# Design review: a minibinder against At3g28853

The target is the putative B3 domain-containing protein At3g28853 from Brassicaceae.

Target sequence: MADNIDLELSLQTNHSMIINKRLTQSDVDYNNRLHLPKREFEQFILPEMEWELVMNLRNSVEVIVKDVNGNEYHVTLVKYQNGHYYFMGKWMDIVRAKGYKRDDEISLLWDKSNEVFYII

Starting binder: MKLSPEEKRLKKIKKAFDKMREKLEKIEKTLDQKEFAEFAHKAIRIIQALYALAKTEEERKLINREASKLYKAMFRLIRKLQKQAKKKQ

Structure prediction before any mutation:
């Protein structure tokens, strides 16, 4: 993994605005947080965000998540002191609305033009 | 016609994206949310696999360009699905 970091960055420098995740138990229980894969988030999502949003991640930032049915959710996006990224705040609202369980797969897509995430 | 190994890989990359685009076009006609979700998850894995197999900068540039087009088309389809869902409410 570490021996391929520079290659992976070179392969991805231009264009993924999407991450996939297989949900863990901690993502769907009462911890009320979604752990975002750090390398994928930093490689594929973060470069497409406005710098002002990025600069405020340690203080948490409210972001909009929409599903394919047009339902709109507000969660907080934060860079925690361990260097990892999470959705927090009202993440459990999405889990309850979708009935997400351990091992379900989701995709998060960043639409930089509208500054929203789509969750599929 | 005899293609070099790189020309064969470029052709396979292009064919993979053509197939994904054709599938997305079919979903755009049905507007089936489940079909789209399954497509999106699979397409992302295919793109990641293509990146892992790429051996040249030309191959990587092709993948980047085609993936960007596909993602933009996926965003447009998401907005269509959202509109369809509101009309059914």
């Amino acid at each position: 993994m570490a021996d391929n970091i520079d290659l992976e960055l070179s392969l991805q420098t231009n264009h993924s605005m999407i991450i996939n995740k297989r949900l863990t138990q901690s993502d769907v229980d009462y911890n009320n947080r979604l752990h975002l894969p750090k390398r994928e988030f930093e490689q594929f999502i973060l470069p497409e965000m406005e710098w002002e949003l990025v600069m405020n991640l340690r203080n948490s930032v409210e972001v909009i998540v929409k599903d394919v049915n047009g339902n709109e959710y507000h969660v907080t996006l934060v860079k925690y002191q361990n260097g990892h990224y999470y959705f927090m705040g009202k993440w459990m609202d999405i889990v309850r609305a979708k009935g997400y369980k351990r091992d379900d797969e989701i995709s998060l897509l960043w639409d930089k033009s509208n500054e929203v995430f789509y969750i599929i | 016609m005899k293609l070099s190994p790189e020309e064969k890989r470029l052709k396979k990359i292009k064919k993979a994206f053509d197939k994904m685009r054709e599938k997305l076009e079919k979903i755009e006609k049905t507007l089936d949310q489940k079909e789209f979700a399954e497509f999106a998850h699979k397409a992302i894995r295919i793109i990641q696999a293509l990146y892992a197999l790429a051996k040249t900068e030309e191959e990587r540039k092709l993948i980047n360009r085609e993936a960007s087009k596909l993602y933009k088309a996926m965003f447009r389809l998401i907005r269509k699905l959202q509109k369809q869902a509101k009309k059914k409410q």

All structures and changes in binding described here are computational predictions, not experimental observations.

Trial 1. H41R, in the binder's second helix, produces a large predicted gain. His41 hydrogen-bonds to the target's Ser107 and Ile120 backbone. Arg41 instead lies against the target's Asn20 and Glu105, hydrogen-bonding to both and forming a salt bridge with the glutamate. A longer side chain that engages this polar strand surface probably explains the gain. The change enters the baseline.

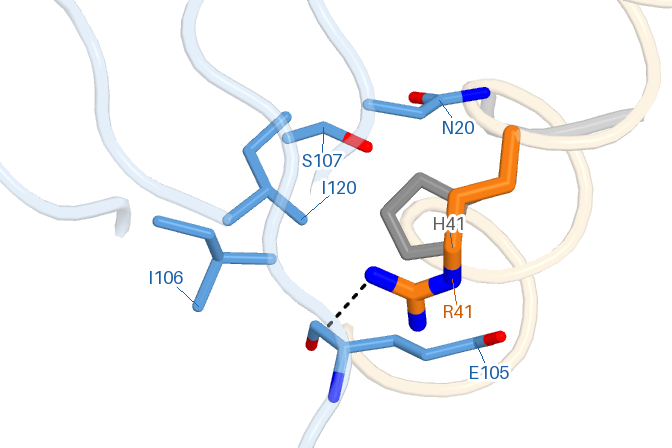
H41R near target Asn20, Glu105, Ser107 and Ile120, with the old side chain gray, the new one orange and target residues blue. Here and below, any dashes link polar atoms that lie close in one sampled model; the text counts only contacts that most of the models share.

Trial 2. E57A+F75L scores above the baseline. Glu57 only grazes the target's Gln12, and alanine makes no lasting contact. In the third helix, Leu75 keeps phenylalanine's contacts with target Leu109, Asp111 and Tyr118 but releases Met17, while binder Tyr71 gains a hydrogen bond to the target's Trp110 backbone. The smaller leucine may let Tyr71 settle, although neither change is tested alone. Both are kept.

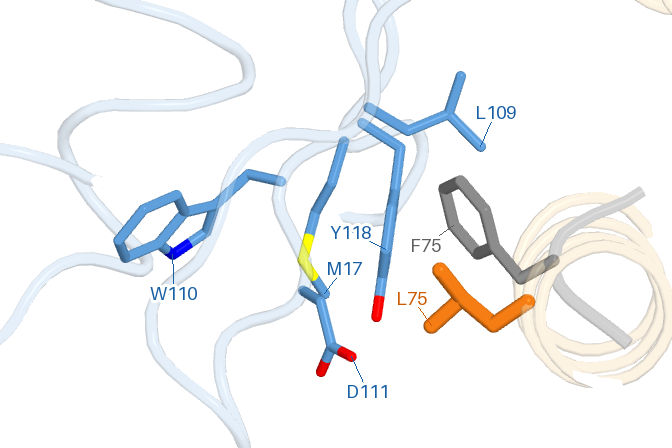
F75L beside target Met17, Leu109, Asp111 and Tyr118.

Trial 3. Y71E is predicted to destabilize the complex severely. Tyr71, in the third helix, rests against target Met17 and Ile18 and hydrogen-bonds to the Trp110 backbone. Glutamate finds hydrogen bonds to target Ser16 and the Met17 backbone but loses Ile18 and Trp110. These bonds apparently cannot replace a ring covering nonpolar surface, and Tyr71 stays.

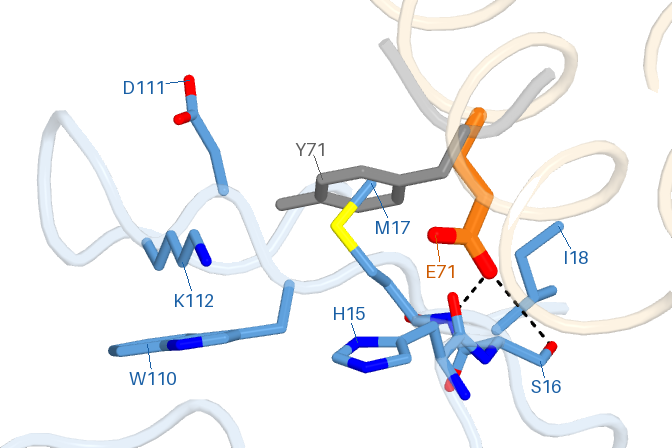
Y71E among target Ser16, Met17, Ile18 and Trp110.

Trial 4. With A37T, the modelled interface deteriorates. Ala37, in the second helix, sits against the target's Ile120, whereas threonine merely brushes Val68. Binder Phe36 also loses Ile120, and binder Gln33 loses its hydrogen bond to target Asn69. The branched side chain seems to disturb a close fit, so alanine remains.

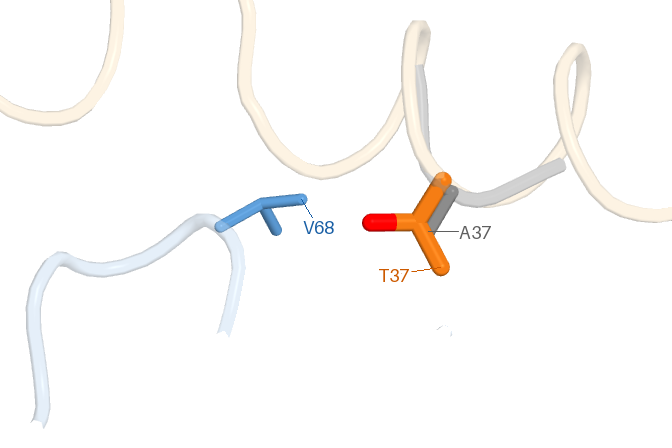
A37T near target Val68, with the old binder laid onto the new pose.

Trial 5. F36Y+Y51L+I78W+Q82L scores far below the baseline and is dropped. The model cannot place this binder reliably, so its contacts are unknown. In the baseline, Phe36 touches target Val68 and Ile120, Tyr51 touches Thr13, and Ile78 touches Tyr118. Gln82 hydrogen-bonds to the target's Asp67 backbone, which a leucine side chain cannot do. Tryptophan might also crowd the site, but no single change can be blamed.

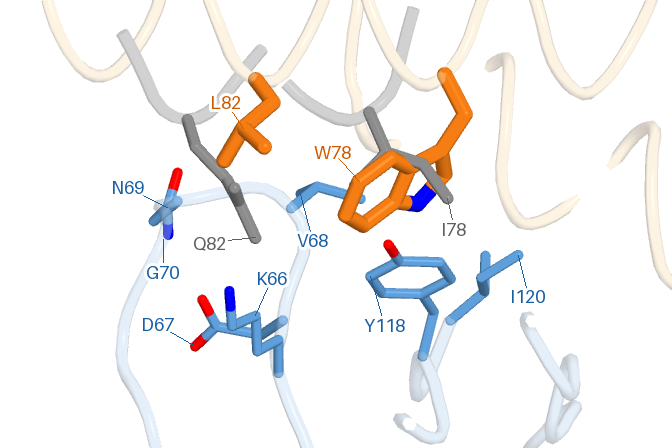
I78W and Q82L near target Asp67, Val68, Tyr118 and Ile120.

Trial 6. A49I+Y51T+Y71W+Q82N brings a large predicted loss, with no dependable binding arrangement. Ala49 has no regular target contact, and threonine removes the ring that meets target Thr13. Tryptophan lacks Tyr71's hydroxyl, and asparagine may be too short to reach the target's Asp67 backbone as Gln82 does. Any of these could contribute, and none is kept.

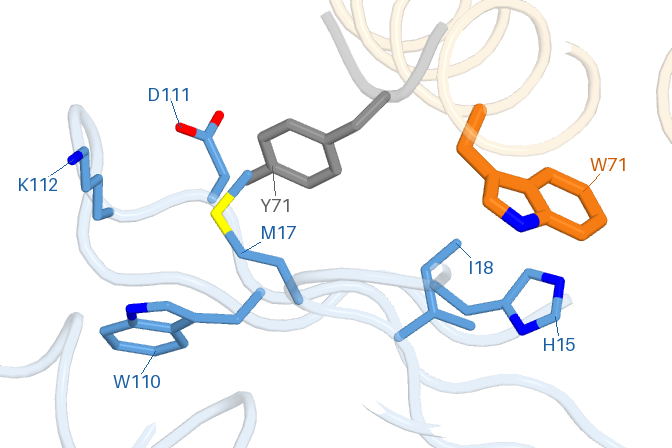
Y71W near target Met17, Ile18 and Trp110.

Trial 7. A40K+I44Y+I47V+A67K is predicted to diminish binding sharply, and the binder's placement becomes uncertain. Ala40 lies just within reach of target Ser107 and Ile120, and Ala67 of His15, so lysines may be hard to accommodate. Ile44 contacts target Ile18 and Asn20, while Ile47 has no steady partner. The cause is unresolved, and the baseline stands.

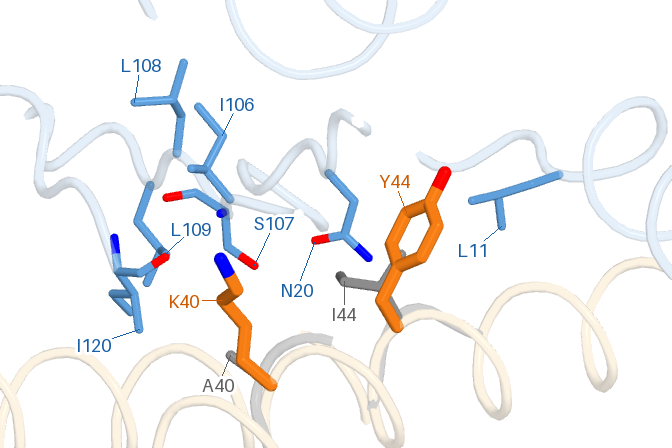
I44Y and A40K near target Asn20, Ser107 and Ile120, with the variant laid onto the earlier design's pose.

Trial 8. F36L+A52I+L75F+R79M falls far below the baseline, leaving no trustworthy model of the complex. Methionine cannot maintain Arg79's salt bridge to target Asp111. The set also shrinks the side chain facing target Val68 and Ile120, enlarges the one facing Leu109 and Tyr118, and replaces Ala52, which has no stable contact. Their effects cannot be separated, and all are discarded.

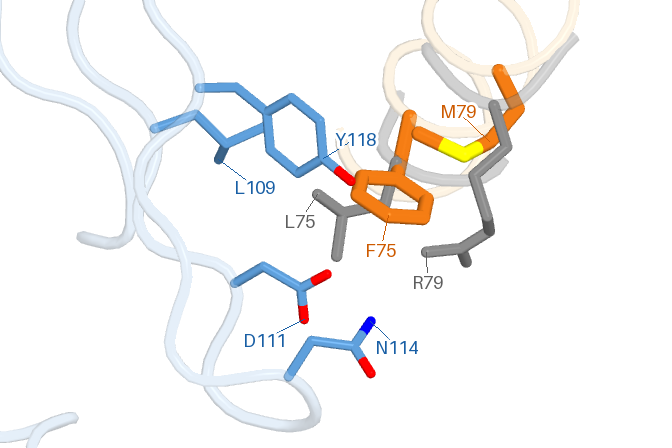
L75F and R79M near target Leu109, Asp111 and Tyr118.

Trial 9. I44L+R45N, in the second helix, is predicted to destabilize the complex. Leu44 retains isoleucine's contacts with target Ile18 and Asn20 and adds Ile19. Asn45, short and neutral, loses arginine's salt bridge to target Glu105, and binder Tyr71 slips off target Ile18. The missing charge pair is a plausible cause, though it is not isolated. Neither change is kept.

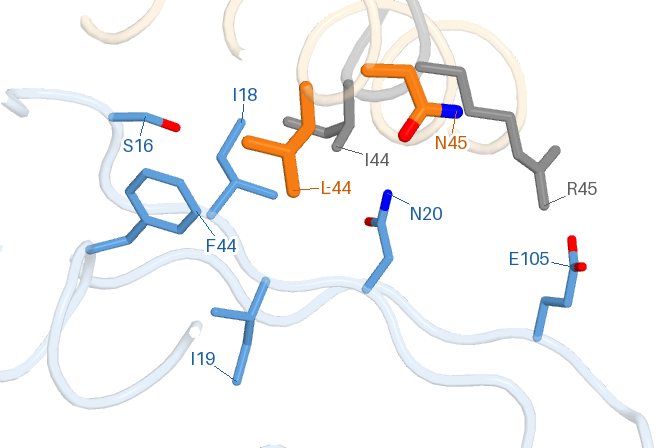
I44L and R45N near target Ile18, Ile19, Asn20 and Glu105.

Trial 10. L75F+Q89H gives a predicted loss and is set aside. Phe75 adds target Met17 and Trp110 to leucine's contacts, but binder Tyr71 loses its hydrogen bond to the Trp110 backbone. At the binder's tip, His89 gives up a faint contact with target Asn69. The result mirrors trial 2 and suggests that Phe75 competes with Tyr71, although a second change is again present.

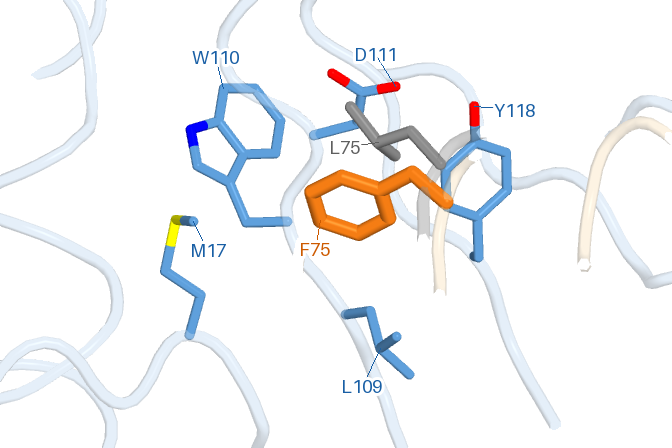
L75F beside target Met17, Leu109, Trp110 and Tyr118.

Trial 11. I44F scores about level with the baseline. The ring keeps target Ile18 and Asn20 and extends to Ile19, Glu40 and the target's own Phe44, while binder Met74 loses Ile18. There seems to be room for a larger hydrophobic residue, but the added contacts bring no clear predicted benefit. Ile44 stays.

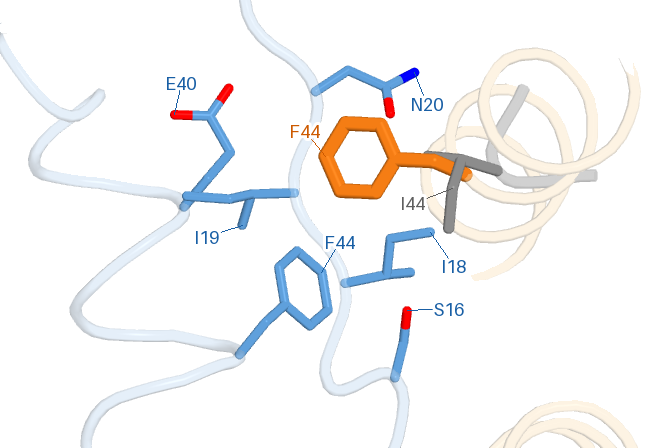
I44F among target Ile18, Asn20, Glu40 and Phe44.

Trial 12. Under Q33L+A52N, both in the second helix, the modelled interface deteriorates greatly. Leu33 still meets target Val68 but cannot make glutamine's hydrogen bond to Asn69. Position 52 has no steady contact either way, though asparagine favors a helix less than alanine does. The contacts alone do not explain so large a loss. The pair is dropped.

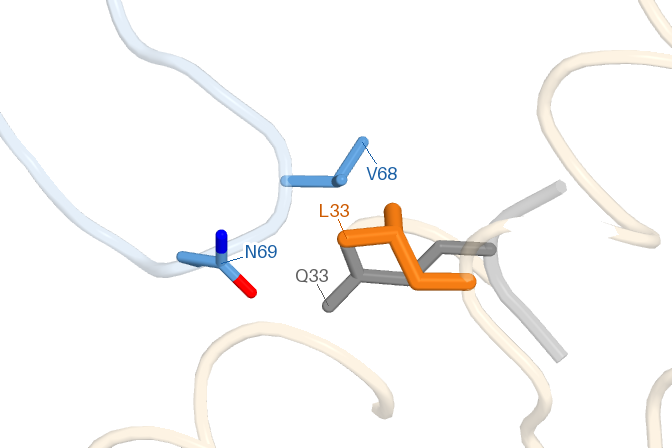
Q33L beside target Val68 and Asn69.

Trial 13. S68E leaves predicted binding essentially unchanged. Ser68, in the third helix, touches target His15, while glutamate finds no lasting partner. Binder Tyr71 loses target Ile18 but gains a hydrogen bond to the Lys112 backbone, so the shifts may cancel. The baseline keeps serine.

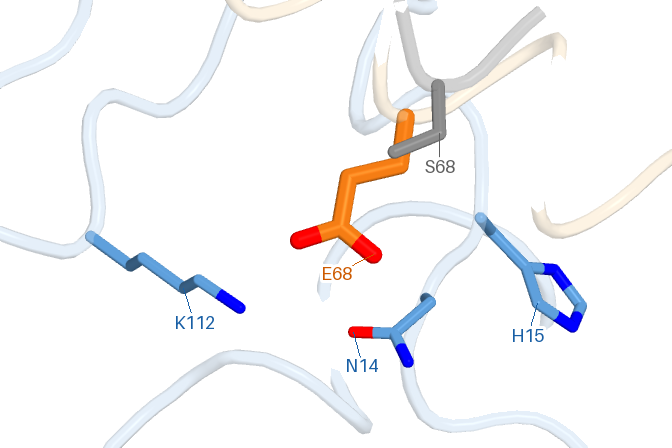
S68E near target Asn14, His15 and Lys112.

Trial 14. A40V, in the second helix, is predicted to boost binding. Valine retains alanine's light contacts with target Ser107 and Ile120 and just reaches Ile18. Binder Ile78 now meets target Ile120, although Arg41 loses its hydrogen bond to the Glu105 backbone. A little more nonpolar bulk probably fills a gap between the target's isoleucines. Val40 joins the baseline.

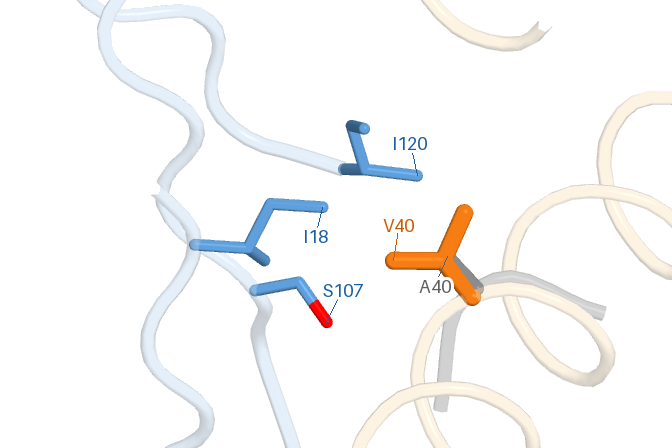
A40V facing target Ile18, Ser107 and Ile120.

Trial 15. V40R+A57S+Q82N+A85L incurs a large predicted loss, and the model settles on no reliable placement. Arginine puts a long, charged side chain where valine approaches target Ile18 and Ile120. Asn82 shortens the residue bonded to the target's Asp67 backbone, Leu85 adds bulk beside target Asn69, and Ala57 has no contact to lose. Crowding or lost hydrogen bonding could be responsible. The baseline is unchanged.

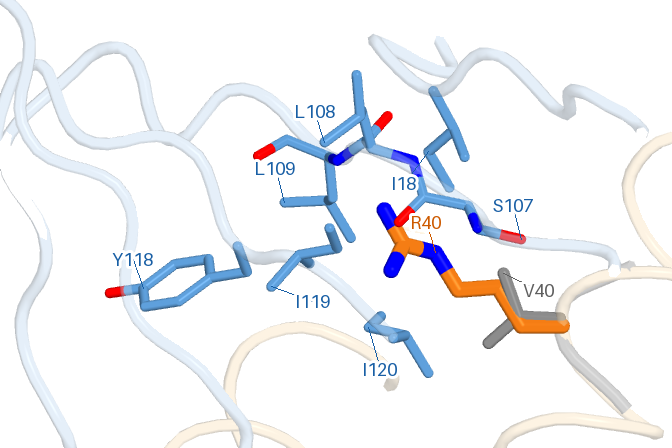
V40R near target Ile18, Ser107 and Ile120, with the variant laid onto the earlier design's pose.

Trial 16. With R41Y+I46T+E59D+M74I, the modelled interface improves. Tyr41 gives up the salt bridge but still lies against target Asn20 and Glu105, keeps its backbone hydrogen bond to Asn20 and adds Ile106. Covering this surface may therefore matter more than charge. Ile74 keeps methionine's contact with target Ile18 but loses Leu109, and positions 46 and 59 remain without steady contacts. All are kept, with the credit shared.

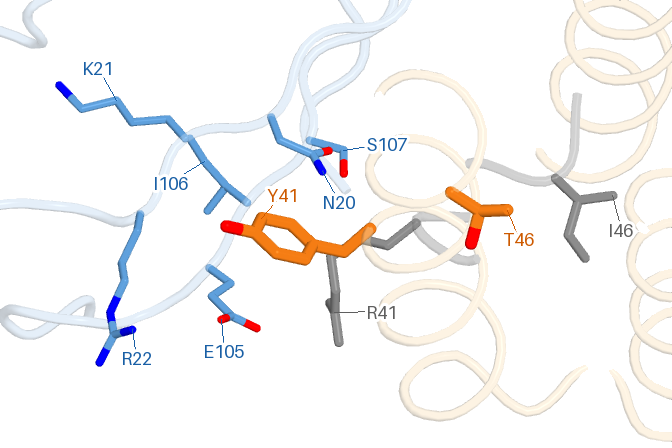
R41Y and I46T, with target Asn20, Glu105 and Ile106.

The best design comes from trial 16 and scores far above the start, with a confidently predicted interface. It carries A40V+H41Y+I46T+E57A+E59D+M74I+F75L.

Final binder: MKLSPEEKRLKKIKKAFDKMREKLEKIEKTLDQKEFAEFVYKAIRTIQALYALAKTAEDRKLINREASKLYKAILRLIRKLQKQAKKKQ

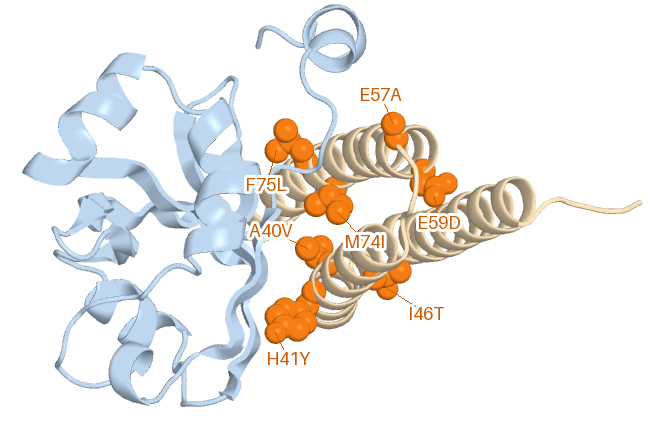
The whole final complex, with the target pale blue, the binder pale orange and side chains that differ from the start as orange spheres.

The predictions favor a binder whose second and third helices cover the target's Ile18, Val68, Tyr118 and Ile120 with closely fitted nonpolar side chains. On the binder, that means Phe36, a small Ala37, Val40, isoleucine or phenylalanine at 44, Ile74, Ile78 and probably leucine at 75. Tyr71 is strongly preferred to glutamate, and position 41 suits arginine or tyrosine reaching across target Asn20 and Glu105.

Around this core, the predictions favor keeping binder Gln33 for target Asn69, Gln82 for the Asp67 backbone and Arg79 for Asp111, though each is changed only in combination. Binder Arg45 may also help, but its salt bridge is not among the final design's contacts. They argue against threonine at 37, an acid at 71 and, less certainly, long charged residues at 40 or phenylalanine at 75. Extra contacts are no reason to expect a gain, particularly when a neighbor loses its own.